# Side-chain replacements in a nanobody against dihydroorotase

The target was dihydroorotase from Flavobacteriaceae, possibly a single domain of it, and the binder was a nanobody (VHH).

Target sequence: MKTTIFTLLMCCFLSFSNYSQIASDQVKVGDTFTIAKVKMDNYEHIKFPRKNFIIKRGGIATYQNIVNQKVEITSLEEKKDGKIEATIQLKNGKYFFKSHKYIKVNLDEALKEKELI

Starting nanobody: DVQLVESGGGLVQAGGSLRLSCAASGFTVSRVVTYWGRQAPGKGREWVSGIGLRGRYTYYASSVKGRFTISRDNAKNTLYLQMNNLKPEDTALYYCATNVAPQDWDREVHQYWGQGTQVTVSS

This is the structural model for those sequences.
Amino acid sequence: MKTTIFTLLMCCFLSFSNYSQIASDQVKVGDTFTIAKVKMDNYEHIKFPRKNFIIKRGGIATYQNIVNQKVEITSLEEKKDGKIEATIQLKNGKYFFKSHKYIKVNLDEALKEKELI
Amino acid sequence: DVQLVESGGGLVQAGGSLRLSCAASGFTVSRVVTYWGRQAPGKGREWVSGIGLRGRYTYYASSVKGRFTISRDNAKNTLYLQMNNLKPEDTALYYCATNVAPQDWDREVHQYWGQGTQVTVSS
Repeated sequence: MKTTIFTLLMCCFLSFSNYSQIASDQVKVGDTFTIAKVKMDNYEHIKFPRKNFIIKRGGIATYQNIVNQKVEITSLEEKKDGKIEATIQLKNGKYFFKSHKYIKVNLDEALKEKELI
Repeated sequence: DVQLVESGGGLVQAGGSLRLSCAASGFTVSRVVTYWGRQAPGKGREWVSGIGLRGRYTYYASSVKGRFTISRDNAKNTLYLQMNNLKPEDTALYYCATNVAPQDWDREVHQYWGQGTQVTVSS
């Protein structure tokens, strides 16, 4: 029956997604990580806002005070695509770019690509 | 609307047991992190126990590890805390909590708590 073939393909896709998310199973609210230095401050999985959005909120779009800073996990949610999305805040009490208290992270990917360590 | 309703608290003798329940609505306990905390009189809130989103890992504060067990019933959207070998220092208002991130453009986190259920352990 056509439905069985569809189900099998969907299971394979979901299995692949699950393999990529094992590390976040051991992360809880309150856990601490460090924002690593990456090439050209080009973060793919820490979802920093675009520069124009930072400025629109009255912020300063610079990474100098973010790189190597400690962050705390403030929320964890499994999205519909199976990815674990975390929200982080700076442990030093400051806002990212002076405009954003919280930043969203594709957690498994950020840990795998060493954007968070 | 996010809502958390705790039940199962009461007065119990030291060494006794209680089972707390946290009925959640407005979100799914298997998709958004949910955990137990407590607040003793005159003290700040203390994280007590959490469960991983997929339910494979459980976490405990050192003060309750080995005595408390967290569990989750996804079909009932309910979190439980089995408390054994209770001590007077476990006396507190017990609450469940969740931290909910808004959609991507807002980037605000909202923390929700239930009203709590009182646990009082007498010597």

All structures and binding effects here were predicted by computation, and experiments might show something different. Numbering runs sequentially along each chain, not by an antibody scheme, and residues belong to the nanobody unless marked as the target's.

In the starting design, CDR1 lay along a target strand, with Arg31 and Val33 making backbone hydrogen bonds to target Glu78 and Leu76. In CDR2, Leu53 and Arg54 rested against target Ile84, while Tyr57 and Tyr59 met target Asp25 and Gln26. Framework Trp47 touched target Lys28, and CDR3 reached target Thr74, Thr87, Tyr102 and Lys104.

Each variant was built on and compared with the template, the best design up to that point.

## Proline in place of Val33

Proline in place of Val33 left the predicted interaction with the target about the same, and the template was kept. Valine had touched target Val29 and Leu76 and hydrogen-bonded to the latter's backbone. Proline, which has no amide hydrogen, retained only the packing against that leucine. The contacts did not explain why this cost so little.

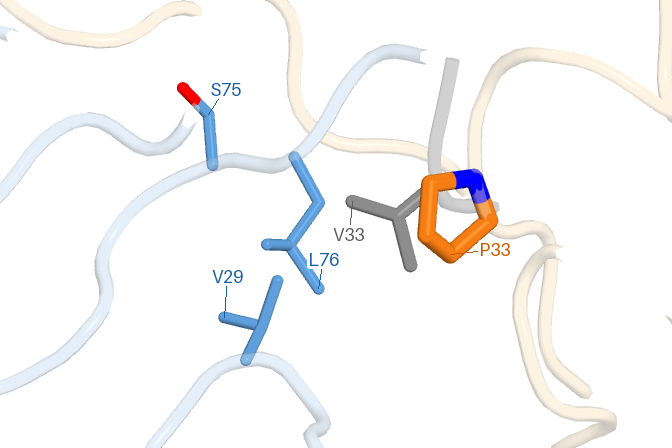
Proline in place of Val33 beside target Val29, Ser75 and Leu76, with the old side chain gray, the new one orange and target residues blue. Throughout, dashed lines are the polar contacts of just the one model drawn; the text goes by what most predictions agree on, which may be fewer bonds.

## Tryptophan in place of Arg107

Tryptophan in place of Arg107, when put into the template, left predicted binding about where it was and was not kept. This CDR3 arginine had only grazed target Tyr102, whereas tryptophan lay against target Arg57. A new contact alone was evidently not enough.

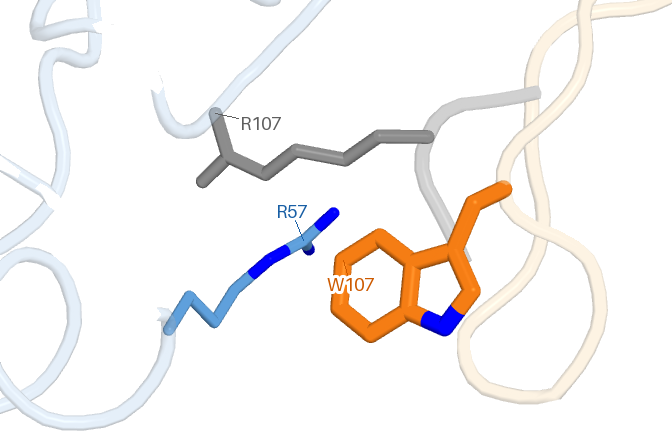
Tryptophan in place of Arg107 near target Arg57, with the old binder laid onto the new pose.

## Histidine in place of Val32, tryptophan in place of Asp104

The sequence containing histidine in place of Val32 and tryptophan in place of Asp104 was predicted to bind about as tightly as the template, which stayed. Histidine added a hydrogen bond to target Glu77, while tryptophan gave up a salt bridge to target Lys104 and found no lasting partner. Gain and loss may have cancelled.

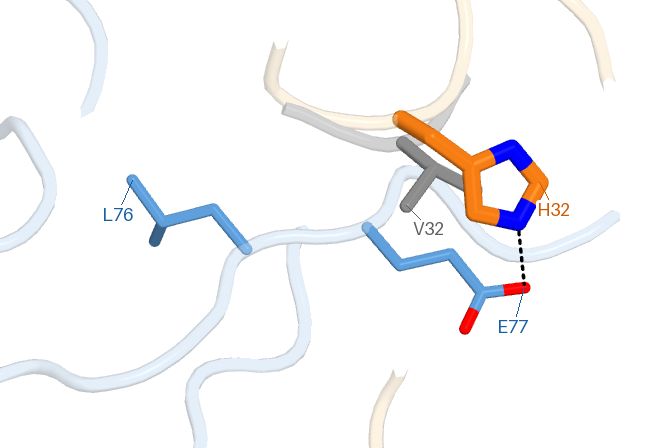
Histidine in place of Val32 beside target Leu76 and Glu77.

## Histidine in place of Leu53, arginine in place of Tyr59

Histidine in place of Leu53 with arginine in place of Tyr59 greatly weakened the predicted interaction. The variant could not be placed reliably on the target. Leucine had nestled against target Leu76 and Ile84, and tyrosine against target Lys28. Polarity in a greasy patch or positive charge beside a lysine could each have been responsible.

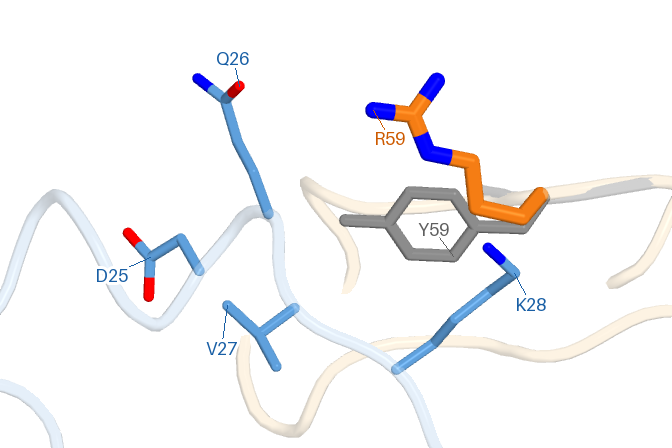
Arginine in place of Tyr59, laid onto the earlier pose beside target Asp25 through Lys28.

## Phenylalanine in place of Arg54, glycine in place of Arg56

Phenylalanine in place of Arg54 and glycine in place of Arg56 shifted predicted binding very unfavorably, leaving the pose uncertain. Arg54 had formed a salt bridge with target Asp25 and a hydrogen bond to the backbone of target Gly82, neither possible for a phenyl ring. Arg56 had only brushed target Asp25, but this variant could not separate the two effects.

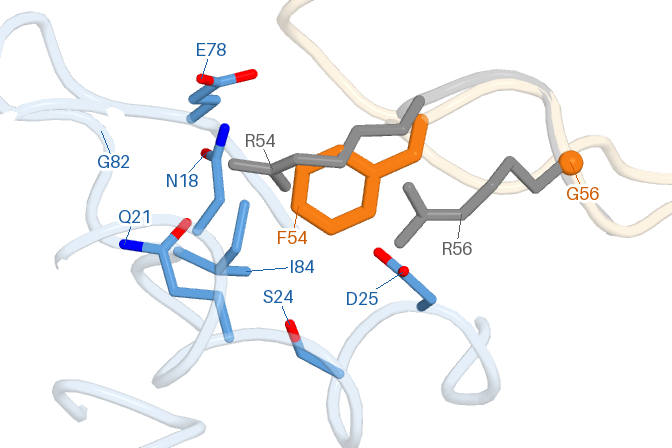
Phenylalanine in place of Arg54 and glycine in place of Arg56, laid onto the earlier pose near target Asp25, Gly82 and Ile84.

## Lysine in place of Gly52, tyrosine in place of Asn99

The sequence containing lysine in place of Gly52 and tyrosine in place of Asn99 was predicted to bind far more loosely. No dependable complex emerged. Gly52 had sat close to target Asp25, and Asn99 had hydrogen-bonded to the backbone of target Thr74. Either larger side chain may have lacked room.

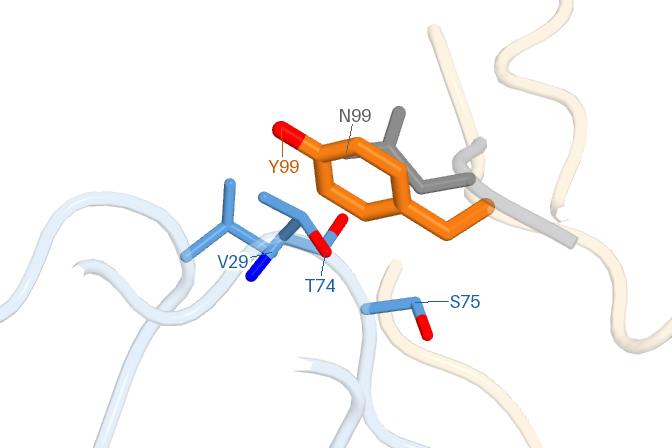
Tyrosine in place of Asn99, laid onto the earlier pose near target Val29, Thr74 and Ser75.

## Arginine in place of Gly52

Arginine in place of Gly52, on its own, greatly weakened the predicted interaction. Again there was no trustworthy pose. Although a positive charge might seem suited to target Asp25, glycine's lack of a side chain probably mattered more, letting CDR2 approach closely.

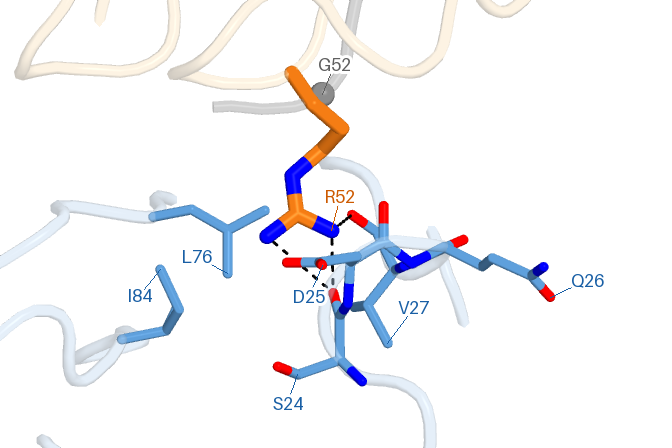
Arginine in place of Gly52 among target Asp25, Val27, Leu76 and Ile84.

## Glutamine in place of Arg107

Glutamine in place of Arg107 shifted predicted binding favorably, and this variant became the template. Glutamine only skimmed target Arg57 and Tyr102, and Arg54 lost its salt bridge to target Asp25, so the contacts did not explain the gain. Less repulsion from target Arg57 could be only a partial reason, since tryptophan had also removed the charge without benefit.

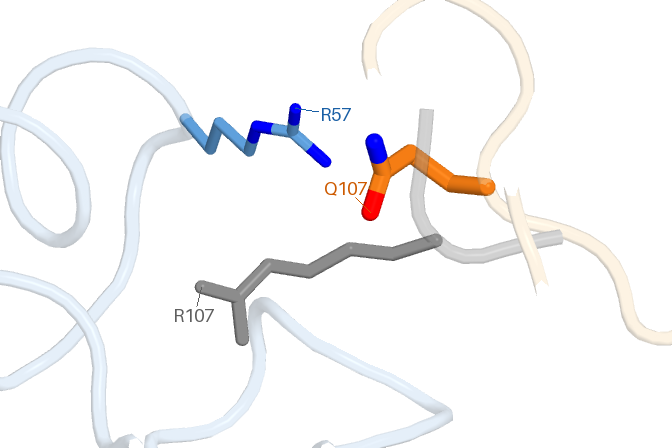
Glutamine in place of Arg107 near target Arg57, with the old binder laid onto the new pose.

## Leucine in place of Gly55

The sequence containing leucine in place of Gly55 was predicted to bind more loosely. Leucine pressed against target Asp25, which glycine had hardly reached. Meanwhile, the template's salt bridge from Arg56 to that aspartate disappeared, as did the contact between Trp47 and target Lys28. Nonpolar bulk beside a charged group may have displaced the loop.

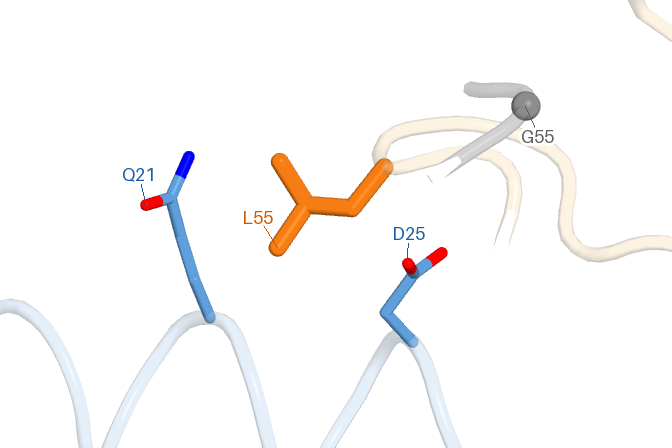
Leucine in place of Gly55 near target Gln21 and Asp25, with the old binder laid onto the new pose.

## Proline in place of Gln103, threonine in place of Glu108

Proline in place of Gln103 with threonine in place of Glu108 weakened the predicted interaction. Position 103 made little contact either way, but Glu108 had formed a salt bridge with target Lys101 that neutral threonine could not supply. That loss, or a stiffer CDR3, may have outweighed a regained bridge between Asp104 and target Lys104.

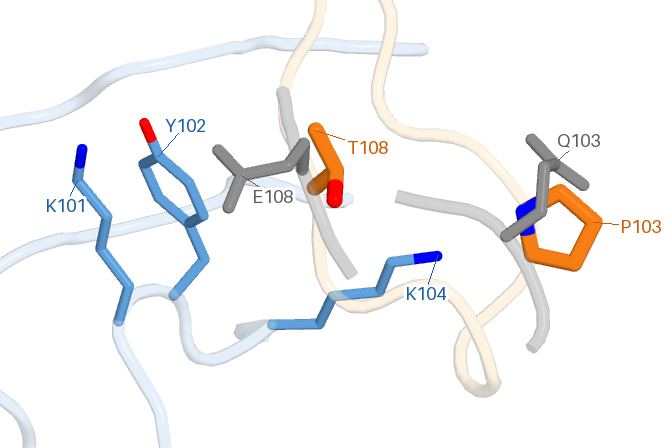
Threonine in place of Glu108 and proline in place of Gln103 near target Lys101, Tyr102 and Lys104.

## Glycine in place of Arg56, glutamine in place of Val100

Glycine in place of Arg56 and glutamine in place of Val100 shifted predicted binding favorably, and both entered the template. Glycine lost the salt bridge to target Asp25 but kept a backbone hydrogen bond to it. Glutamine, like valine, only grazed target Ser75, which Val33 now packed against. Neither replacement could be credited alone, though the result suggested that phenylalanine at position 54 had been the trouble in the earlier pairing with Gly56.

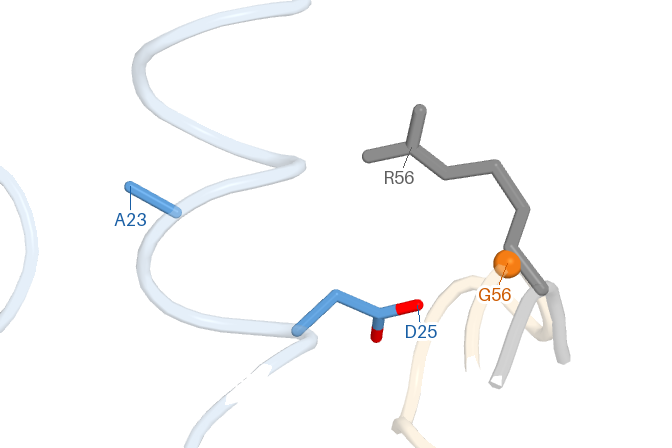
Glycine in place of Arg56 near target Ala23 and Asp25.

## Proline in place of Val33 and of Trp105

The sequence containing proline in place of both Val33 and Trp105 was predicted to bind more loosely. Pro33 lost the hydrogen bond to target Leu76 and the contacts with target Val29 and Ser75, while Leu53 and Arg54 lost backbone bonds to target Asp25. Trp105 had had no steady partner, but proline there may have reshaped CDR3. Pro33 had been tolerated in an older template, so the cause remained open.

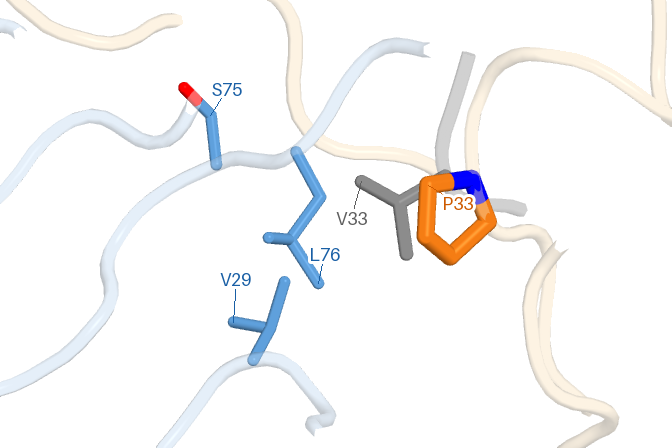
Proline in place of Val33 beside target Val29, Ser75 and Leu76.

## Arginine in place of Gly52, lysine in place of Gly55

Arginine in place of Gly52 with lysine in place of Gly55 greatly weakened the predicted interaction, and no reliable arrangement was found. Both glycines had lightly touched target Asp25. Arg52 alone had been enough to unsettle an earlier template, so crowding there was a likely cause.

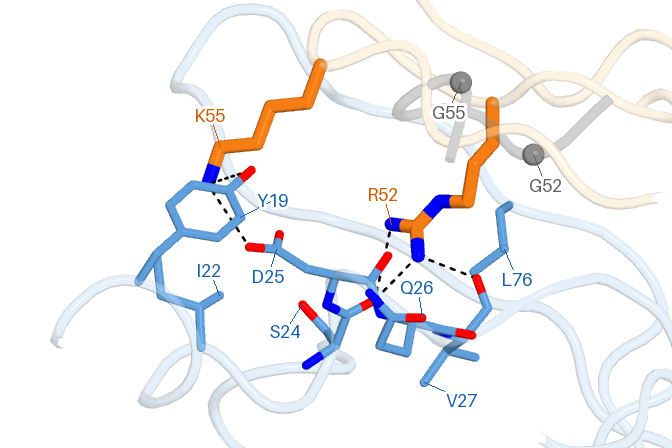
Arginine in place of Gly52 and lysine in place of Gly55 near target Ile22, Asp25 and Leu76.

## Isoleucine in place of Val33, tryptophan in place of Val109

Isoleucine in place of Val33 and tryptophan in place of Val109 shifted predicted binding unfavorably. Isoleucine preserved the backbone bond to target Leu76 but lost target Ser75. Tryptophan stayed against target Thr74 and Tyr102 but lost target Thr87. Both larger residues thus reached less of the target, suggesting that valine's compact shape fitted better.

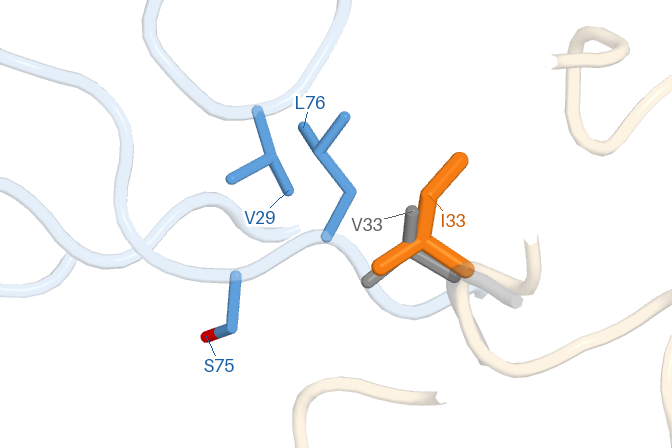
Isoleucine in place of Val33 beside target Val29, Ser75 and Leu76.

## Valine in place of Arg31, glutamine in place of Gly56

The sequence containing valine in place of Arg31 and glutamine in place of Gly56 bound with roughly unchanged predicted tightness, so the template stayed. The hydrogen bonds from these positions to target Glu78 and Asp25, respectively, survived. Both came from the binder's backbone, which probably explained the tolerance for different side chains.

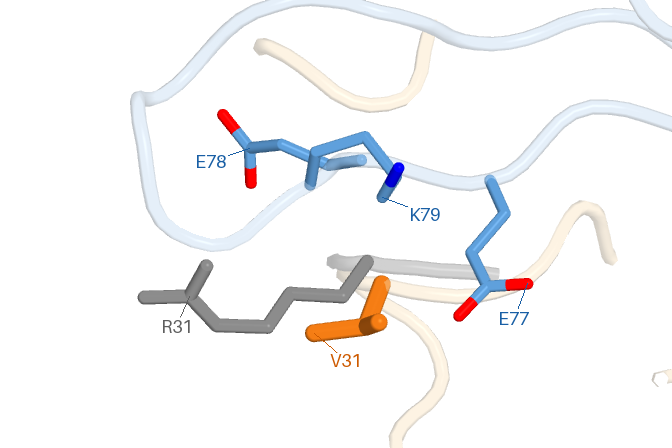
Valine in place of Arg31 beside target Glu77, Glu78 and Lys79.

## Glutamate in place of Val33, aspartate in place of Glu108

Glutamate in place of Val33 with aspartate in place of Glu108 greatly weakened the predicted interaction. The contacts alone gave little warning: aspartate kept the salt bridge to target Lys101, and glutamate added a hydrogen bond to the backbone of target Val29. A plausible cost was stripping water from a charged group to seat it against the target's nonpolar Val29 and Leu76.

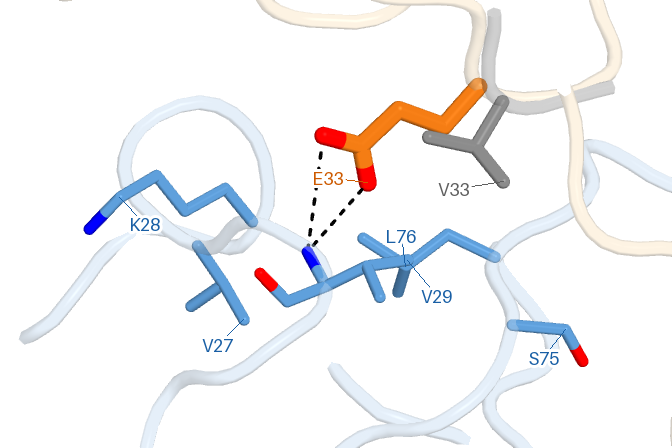
Glutamate in place of Val33 among target Lys28, Val29 and Leu76.

## Phenylalanine in place of Tyr59, glycine in place of Gln107

Phenylalanine in place of Tyr59 and glycine in place of Gln107 shifted predicted binding favorably, and both joined the template. Phenylalanine gave up tyrosine's hydrogen bonds to the target backbone but lay across target Gln26, Val27 and Lys28. Gly107 hardly met the target, yet nearby Trp105 now settled against target Phe53 and Arg57. Glycine's flexibility may have allowed this, although neither replacement was tested alone.

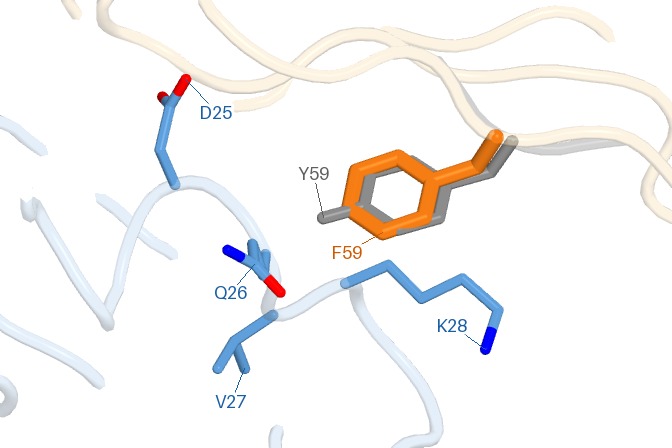
Phenylalanine in place of Tyr59 beside target Asp25 through Lys28.

## Alanine in place of Val109

The sequence containing alanine in place of Val109 was predicted to bind far more loosely. Valine had spanned target Thr74, Thr87 and Tyr102, whereas alanine reached only the tyrosine. Neighboring Glu108 also lost its bonds to target Lys101 and Tyr102, and a new salt bridge from Asp106 to target Arg57 did not compensate. Valine probably anchored this part of CDR3.

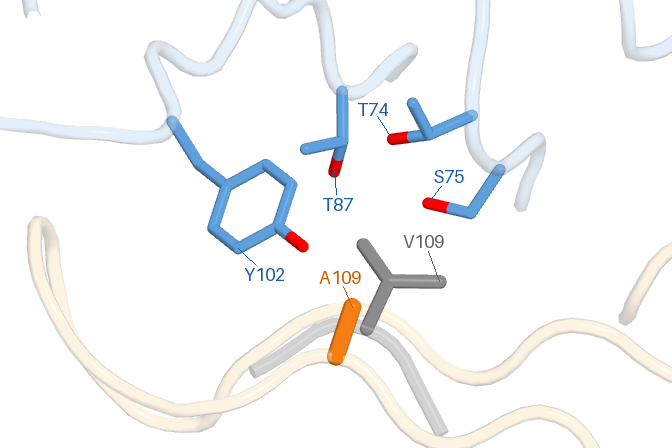
Alanine in place of Val109 among target Thr74, Ser75, Thr87 and Tyr102.

## Methionine in place of Asn99, lysine in place of Ala101

Methionine in place of Asn99 with lysine in place of Ala101 greatly weakened the predicted interaction and left the pose unresolved. Methionine's side chain could not reproduce asparagine's hydrogen bond to target Thr74. Alanine had been loosely surrounded by target Ser75, Glu77, Thr87 and Lys104, where lysine may have been too long.

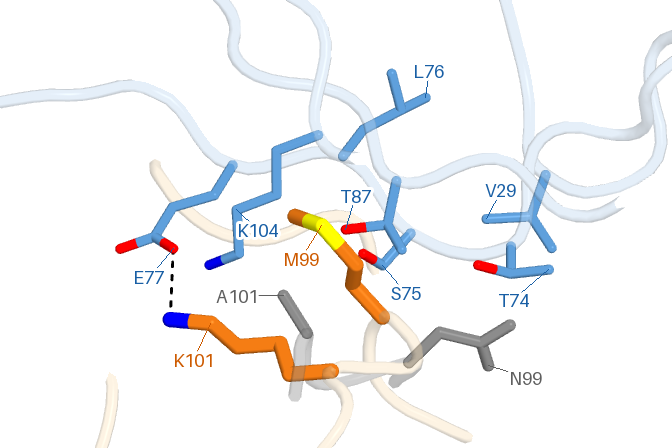
Methionine in place of Asn99 and lysine in place of Ala101 near target Thr74, Ser75, Glu77, Thr87 and Lys104.

## The resulting design

The best design overall carried glycine in place of Arg56, phenylalanine in place of Tyr59, glutamine in place of Val100 and glycine in place of Arg107. Its predicted binding was far better than that of the start, and its interface was modelled with confidence.

Final nanobody: DVQLVESGGGLVQAGGSLRLSCAASGFTVSRVVTYWGRQAPGKGREWVSGIGLRGGYTFYASSVKGRFTISRDNAKNTLYLQMNNLKPEDTALYYCATNQAPQDWDGEVHQYWGQGTQVTVSS

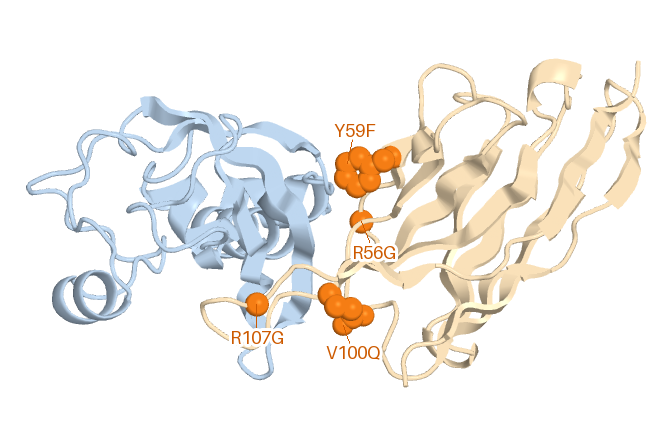
The whole final complex, with the target pale blue, the binder pale orange and side chains that differ from the start as orange spheres.

## What this target wants from a binder

The predictions favored backbone hydrogen bonds, from CDR1 to target Leu76 and Glu78 and from CDR2 to target Asp25, supported by well-fitting nonpolar side chains. These were Val33 against target Val29 and Leu76, Leu53 against target Leu76 and Ile84, and especially Val109 against target Thr74, Thr87 and Tyr102. Paired replacements also argued, less directly, for keeping the polar links from Arg54, Asn99 and Glu108 to target Gly82, Thr74 and Lys101, respectively.

The favored design placed aromatic rings at position 59, over target Gln26 through Lys28, and at position 105, against target Phe53 and Arg57. Position 107 did best with glutamine or, alongside Phe59, glycine, while positions 31 and 56 tolerated different side chains.

The predictions disfavored bulk at Gly52 and Gly55 and a smaller side chain at position 109. Variants that included a charge at position 33, or larger residues at 99, 101 or 109, also fared poorly. Extra contacts alone did not ensure better predicted binding, which seemed to depend more on side chains whose size and polarity matched their surroundings.